# Side-chain swaps in a minibinder for spermatogenesis-associated protein 4

The target is the calponin-homology (CH) domain of human spermatogenesis-associated protein 4.

Target sequence: SRLSRSVLRWLQGLDLSFFPRNINRDFSNGFLIAEIFCIYYPWELELSSFENGTSLKVKLDNWAQLEKFLARKKFKLPKELIHGTIHCKAGVPEILIEEVYTLLTHR

Starting binder sequence: EPDFADFLAWLEENDPALLRKIFRQRRVLQRLIRRGEKRAARAFEADYEAEHRVYFDRWLAFISQ

In silico complex, binder last:
């Protein structure tokens, strides 16, 4: 349940504010996922509308914006992965990140 | 239809210097947001989008020839 070498290399190349201390906690609020999508779709999603905070309200607000974006792009990201990521379920954020990697790189 | 993700993949192979510039500009935006500089972040993000839309539109024209 660790990130694959390919995914880790990909994330490092994007030069995100990713800190490998705790993936479950760090991806929970959706901000890093928003950073990734904003690199690939800069005028379709505005990073400045997201907040890098820890409250449940912040997490739900961030992910609501992401879900609207995903729907507009017709990107299929399972809601159970989003729910598990919000609630810091072990191993779930890694699966979600792998799915995002596939969406953005298997074009 | 090609999108911006396709353009970034093309830059990696054909103009990696521009790709690095794009990522440097992203780091500035990330820094502004982390500092809580919301007005500056919004302004920078708007300028970034306008600049990179120009690059993208030129690329679309180039590949459609």
């Amino acid at each position: 349940s660790r990130l694959s070498r390919s995914v880790l290399r990909w994330l490092q190349g994007l030069d995100l504010s990713f800190f490998p201390r705790n993936i479950n906690r760090d991806f929970s609020n959706g901000f890093l996922i928003a950073e990734i999508f904003c690199i690939y779709y800069p005028w379709e999603l505005e990073l400045s509308s997201f907040e890098n905070g820890t409250s449940l309200k912040v997490k739900l607000d961030n992910w609501a914006q992401l879900e609207k974006f995903l729907a507009r792009k017709k990107f299929k990201l399972p809601k159970e992965l989003i729910h598990g990521t919000i609630h810091c379920k072990a191993g779930v954020p890694e699966i979600l990140i792998e799915e995002v990697y596939t969406l953005l790189t298997h074009r | 239809e090609p999108d911006f993700a396709d353009f970034l993949a093309w830059l990696e192979e054909n103009d990696p210097a521009l790709l690095r510039k794009i990522f440097r500009q992203r780091r500035v935006l990330q820094r502004l947001i982390r500092r809580g500089e919301k007005r500056a972040a919004r302004a920078f993000e708007a300028d970034y989008e306008a600049e990179h839309r120009v690059y993208f539109d030129r690329w679309l024209a180039f590949i459609s020839q």

All structures and binding outcomes here are computed predictions, not measurements.

## Round 1: F4I

Binder Phe4, in helix 1, rests against target Tyr40, Pro42 and Trp43. True or false: F4I is predicted to impair recognition?

Result: True, and severely. The variant cannot be placed reliably on the target, which suggests that the flat ring helps seat the binder.

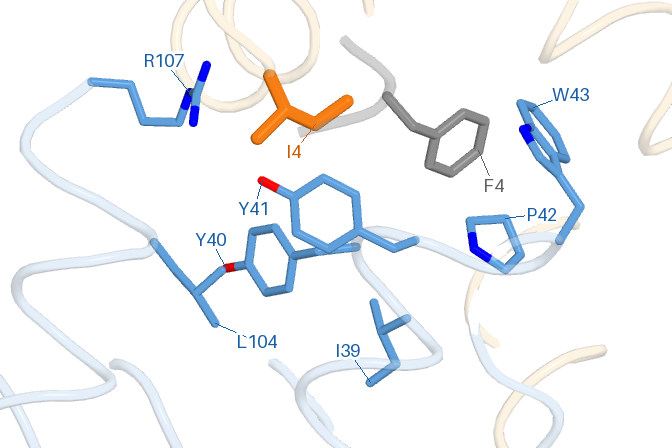
F4I laid onto the earlier design's pose, with the old side chain gray, the new one orange and target residues, including Tyr40, Pro42 and Trp43, blue. The close-ups each come from a single predicted structure, whose polar contacts are dashed; the description keeps to bonds found in a majority of the models.

## Round 2: R27E

Binder Arg27, in helix 2, lies against target Asp15 and forms a salt bridge with it. Does R27E weaken or strengthen predicted binding?

Result: It weakens it. Glu27 finds no lasting contact, probably because the aspartate repels another negative charge.

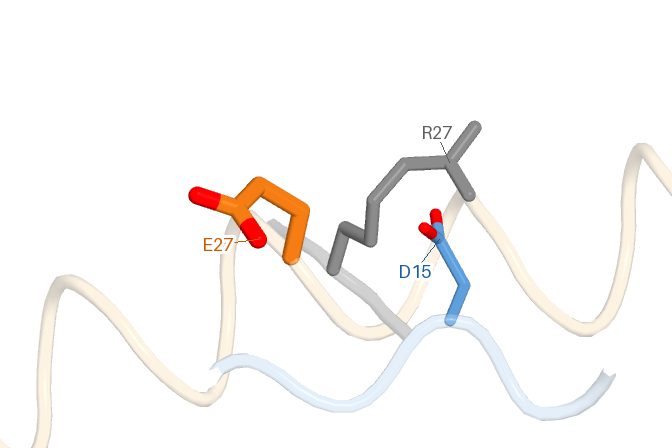
R27E beside target Asp15.

## Round 3: R34L

Binder Arg34, in helix 2, only grazes target Ser17. What is the predicted binding outcome of R34L?

Result: No meaningful shift. Leu34 meets target Phe31 and Asn52 without evident benefit, so the swap is not kept.

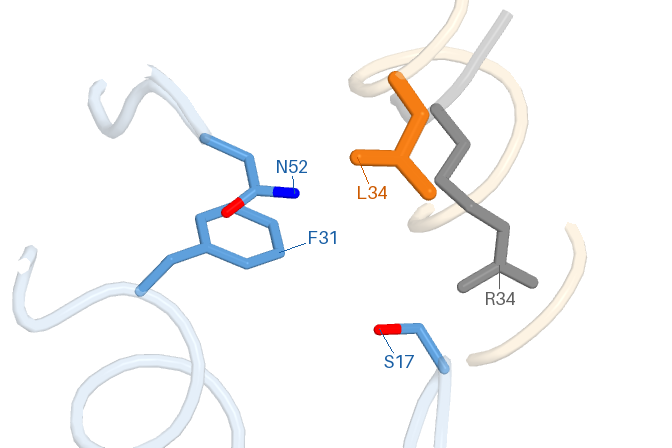
R34L with target Ser17, Phe31 and Asn52.

## Round 4: E49R

Binder Glu49, in helix 3, touches target Pro42 and Trp43 and sits near the similarly charged Glu46. Is it true that E49R would impair modelled recognition?

Result: Not true; predicted recognition improves, and this becomes the best design so far. Arg49 forms a salt bridge with target Glu46 and hydrogen bonds to the backbone of Pro42 and Trp43. Turning repulsion into attraction likely outweighs the loss of packing between binder Arg27 and target Asp15.

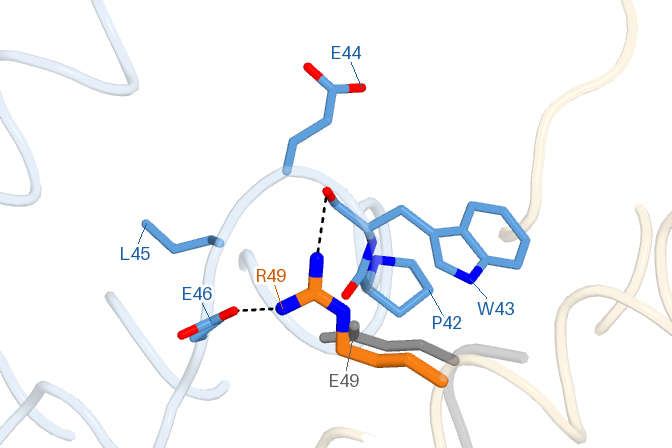
E49R with target Pro42, Trp43 and Glu46.

## Round 5: L8W

Binder Leu8, in helix 1, makes light contact with target Ile39. Is L8W expected to weaken or strengthen binding?

Result: To weaken it. Trp8 presses against Ile39, but binder Gln30 loses its packing with target Glu35. The bulky ring may disturb the fit elsewhere.

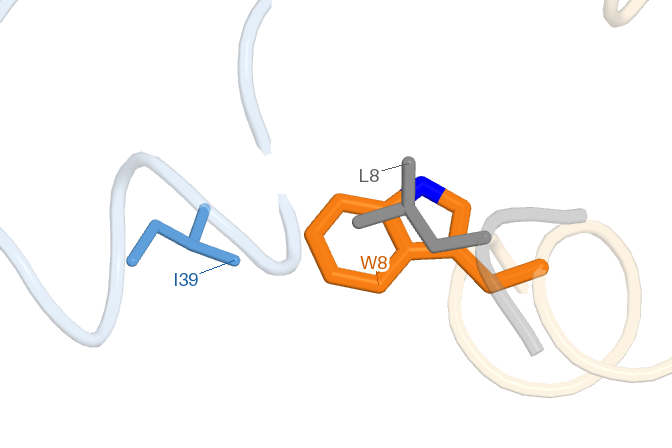
L8W beside target Ile39.

## Round 6: I33Y

Binder Ile33, in helix 2, nestles among target Phe31, Leu47 and Ser48. What does I33Y do to predicted binding?

Result: A large reduction. Of these partners Tyr33 keeps only Ser48, and binder Leu29 also loses target Leu47. Tyrosine seems too large for this mostly hydrophobic patch. New contacts elsewhere, including a salt bridge from binder Asp3 to target Arg107, do not compensate.

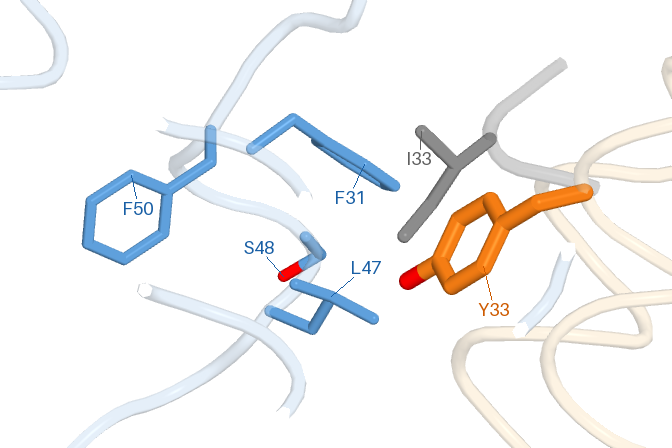
I33Y with target Phe31, Leu47, Ser48 and Phe50.

## Round 7: F56N

Binder Phe56, in helix 3, leans on target Trp43. F56N would impair predicted recognition: true?

Result: True, by a wide margin. Asn56 still reaches Trp43, but binder Arg49 loses the hydrogen bond from its own backbone to that residue. A small polar amide probably covers the tryptophan much less well than a phenyl ring does.

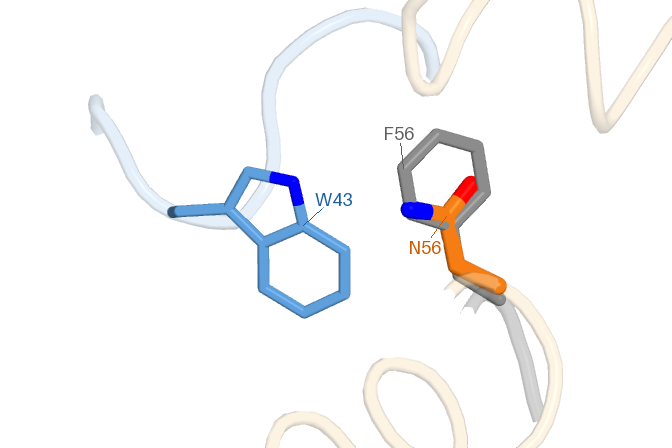
F56N beside target Trp43.

## Round 8: R53E

Binder Arg53, in helix 3, also lies against target Trp43. Does R53E weaken or strengthen modelled binding?

Result: It weakens it. Glu53 still touches Trp43, so the contacts alone do not explain the drop. One possibility is that the electron-rich ring prefers a positively charged neighbour.

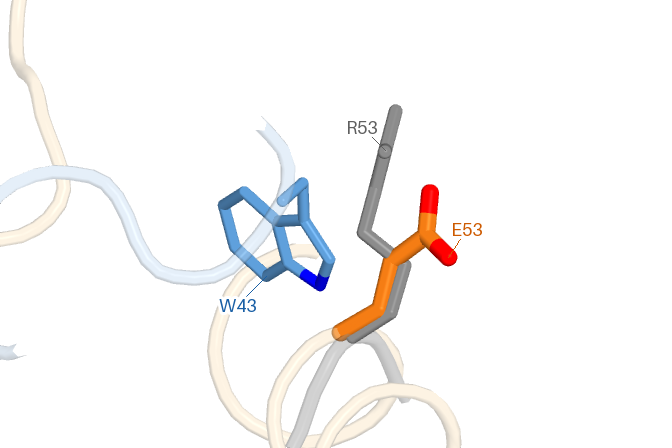
R53E beside target Trp43.

## Round 9: F4L

In the best design so far, binder Phe4 contacts target Pro42 and Trp43. What is the computed binding outcome of F4L?

Result: A reduction. Leu4 touches target Tyr40 and Pro42 but gives up Trp43. Hydrophobic character alone apparently cannot stand in for the ring's shape.

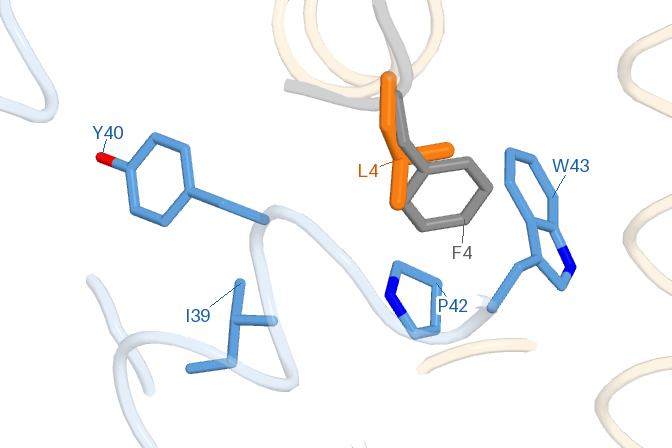
F4L with target Ile39, Tyr40, Pro42 and Trp43.

## Round 10: F23R

Binder Phe23, in helix 2, sits against target Asp15. True or false: F23R is expected to impair recognition?

Result: False; predicted recognition improves greatly, and F23R joins E49R in the best design so far. Arg23 stays against Asp15, adding a salt bridge to it and a hydrogen bond to the backbone of target Gly13. The likely gain comes from giving an acidic group a complementary partner in place of a nonpolar ring.

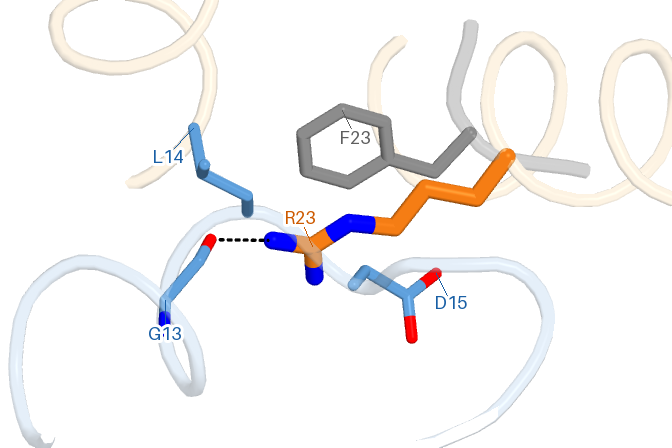
F23R with target Gly13, Leu14 and Asp15.

## Round 11: F4I

With Arg23 and Arg49 now in the binder, its Phe4 still rests on target Pro42 and Trp43. Does F4I weaken or strengthen predicted binding in this setting?

Result: It weakens it. Ile4 touches target Tyr40, Pro42 and Trp43, so no lost partner accounts for the decline. A branched side chain may simply match this surface less closely than a flat one.

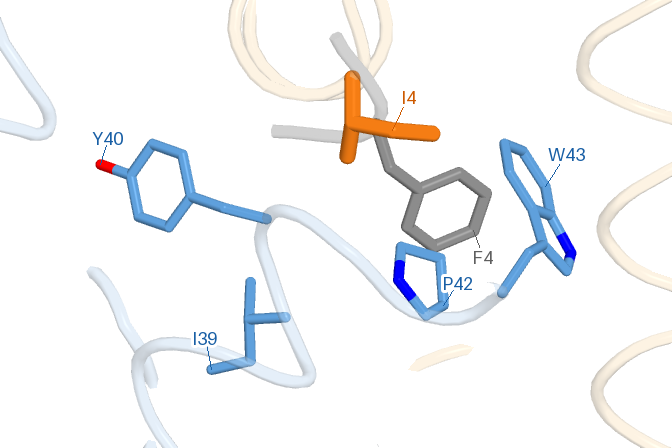
F4I with target Ile39, Tyr40, Pro42 and Trp43.

## Round 12: E45Q

Binder Glu45, in helix 3, hydrogen bonds to the backbone of target Leu47 and Ser48 and to the Ser48 side chain. It also lies against Leu47 and the negatively charged Glu46. What is the predicted binding outcome of E45Q?

Result: A large reduction, although the nearby like charges are no longer paired. Gln45 retains the hydrogen bonds but loses packing with Leu47. A charged carboxylate may accept those bonds more strongly than a neutral amide.

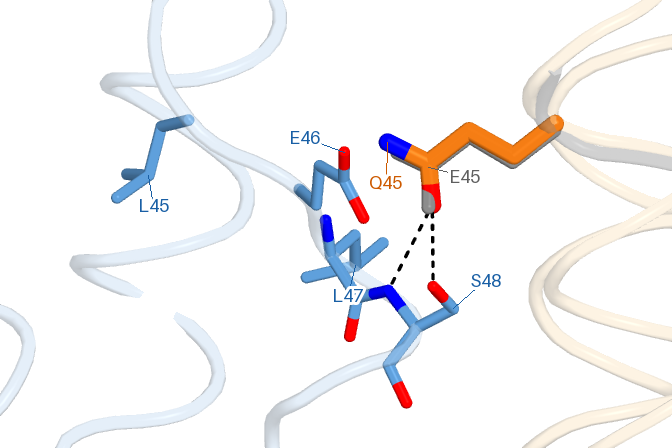
E45Q with target Glu46, Leu47 and Ser48.

## Round 13: L8V

Binder Leu8 still only brushes target Ile39. Is it true that L8V would impair modelled recognition?

Result: True, and sharply. Val8 just reaches target Gly13, while binder Arg23 loses its hydrogen bond to Gly13 and the backbone of binder Arg49 loses its bond to target Trp43. Since both larger and smaller replacements fare worse, leucine may be the size that keeps the binder's helices positioned.

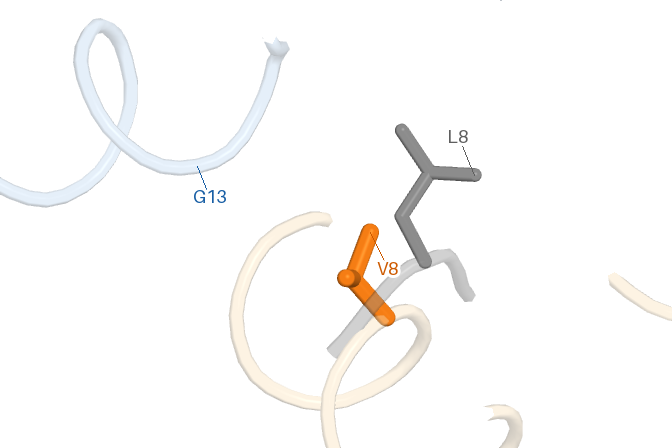
L8V near target Gly13, with the old binder laid onto the new pose.

## Round 14: E45I

Binder Glu45 holds the target's Leu47 and Ser48 through hydrogen bonds. Is E45I expected to weaken or strengthen binding?

Result: To weaken it greatly. No dependable bound arrangement emerges. Isoleucine's side chain cannot form hydrogen bonds, so the swap probably removes a polar anchor.

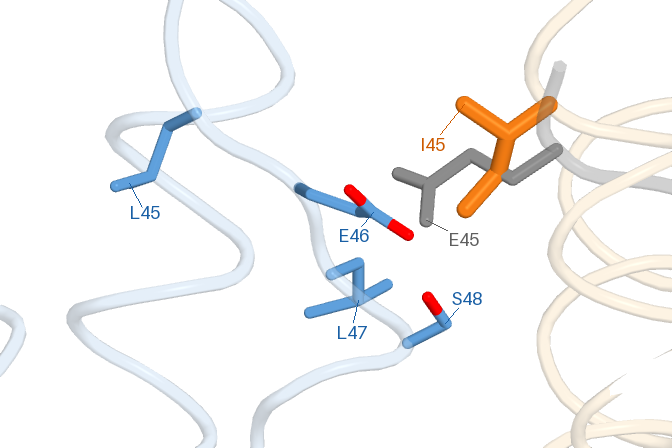
E45I with target Glu46, Leu47 and Ser48.

## Round 15: F4Y

F4Y adds a hydroxyl to the binder ring that lies on target Pro42 and Trp43. What is the modelled effect on binding?

Result: A reduction. Tyr4 keeps these partners, but binder Arg23 loses its hydrogen bond to target Gly13. The hydroxyl may nudge the binder out of place, or be costly to bury.

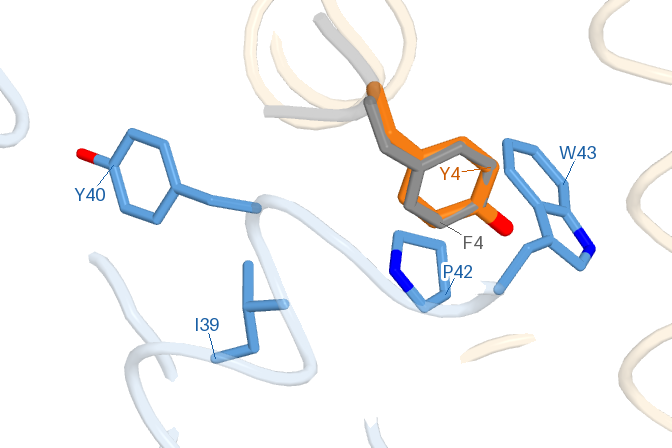
F4Y with target Ile39, Tyr40, Pro42 and Trp43.

## Round 16: R26L

Binder Arg26, in helix 2, hydrogen bonds to the backbone of target Leu14 and rests on Ile39. R26L would impair predicted recognition: true?

Result: True, and heavily. Leu26 keeps the Ile39 contact but not the hydrogen bond, and binder Arg23 loses its salt bridge to target Asp15. The polar tip of Arg26 seems to support the neighbouring network as well.

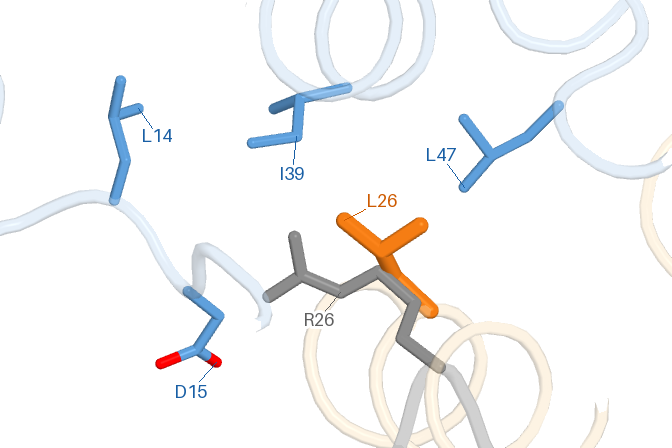
R26L with target Leu14, Asp15, Ile39 and Leu47.

## Round 17: D3V

Binder Asp3, in the loop before helix 1, has only a glancing contact with target Tyr40. Does D3V weaken or strengthen predicted binding?

Result: It strengthens it, and the swap is carried forward. Val3 settles against target Tyr40, Tyr41 and Arg107. Binder Phe4 gains a backbone-to-backbone hydrogen bond with Tyr40, and binder Asp6 a salt bridge with Arg107. A small nonpolar side chain probably suits the tyrosines and lets this end of the binder draw closer.

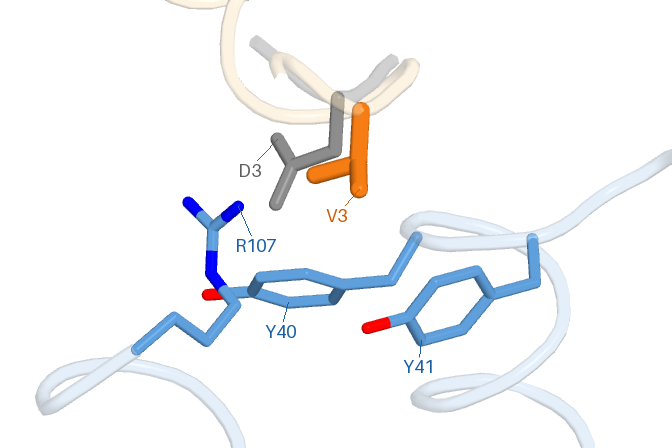
D3V with target Tyr40, Tyr41 and Arg107.

## Round 18: Q30R

Binder Gln30, in helix 2, touches target Ser17 and hydrogen bonds to Glu35. What is the expected binding outcome of Q30R?

Result: No meaningful shift, so Gln30 stays. Arg30 contacts the same residues and forms a salt bridge with Glu35. Trading an existing hydrogen bond for a charge pair may bring little net gain.

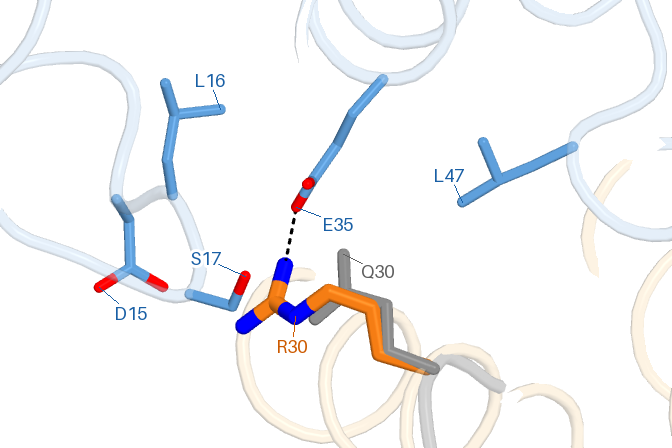
Q30R with nearby target residues, including Ser17 and Glu35.

## Round 19: R42E

Binder Arg42, in helix 3, skims target Ser48. True or false: R42E is predicted to impair recognition?

Result: False; predicted recognition stays steady, and the swap is not kept. Glu42 is just as marginal to Ser48, while binder Lys38 gains a hydrogen bond to that residue's backbone. The position appears too peripheral for its charge to matter much.

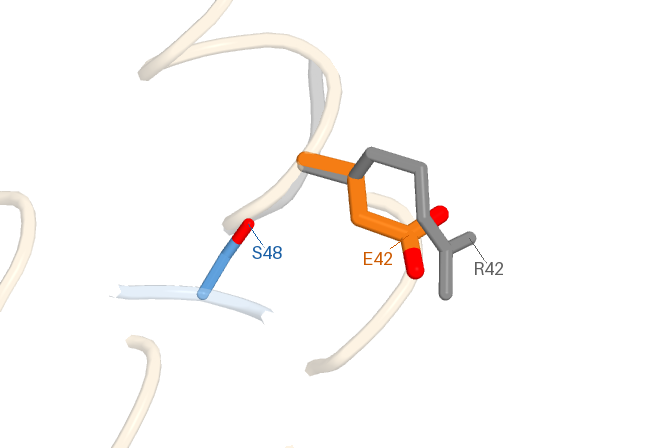
R42E beside target Ser48.

## The overall best design

The best design combines D3V, F23R and E49R. It is predicted to bind far better than the start, with a confidently modelled interface.

Final binder sequence: EPVFADFLAWLEENDPALLRKIRRQRRVLQRLIRRGEKRAARAFEADYRAEHRVYFDRWLAFISQ

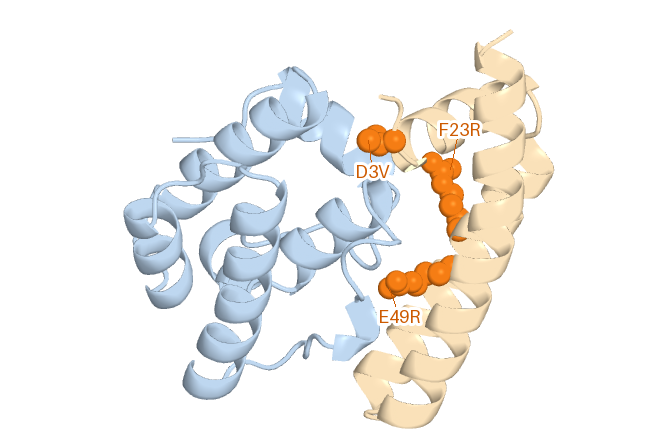
The whole final complex, with the target pale blue, the binder pale orange and side chains that differ from the start as orange spheres.

## What this target wants from a binder

Around target Pro42 and Trp43, the predictions favor phenylalanine at binder positions 4 and 56 and arginine at 49 and 53, with Arg49 also pairing with target Glu46. Nearby, a small hydrophobic residue such as binder Val3 suits target Tyr40 and Tyr41.

Along target Gly13 to Asp15, they favor arginines at binder positions 23, 26 and 27, which engage the aspartate or the backbone. At target Leu47 and Ser48, they favor a compact hydrophobic Ile33 and the hydrogen-bonding carboxylate of Glu45 on the binder. Binder Leu8 is worth keeping despite its slight contact.

On the binder, the predictions argue against acidic residues at 27, 49 and 53, against resizing Leu8 or enlarging Ile33, and against a nonpolar residue at 26 or a small polar one at 56. Even close substitutes for Phe4 and Glu45 lower predicted binding. Positions 30, 34 and 42 tolerate the swaps tried but gain nothing clear from them.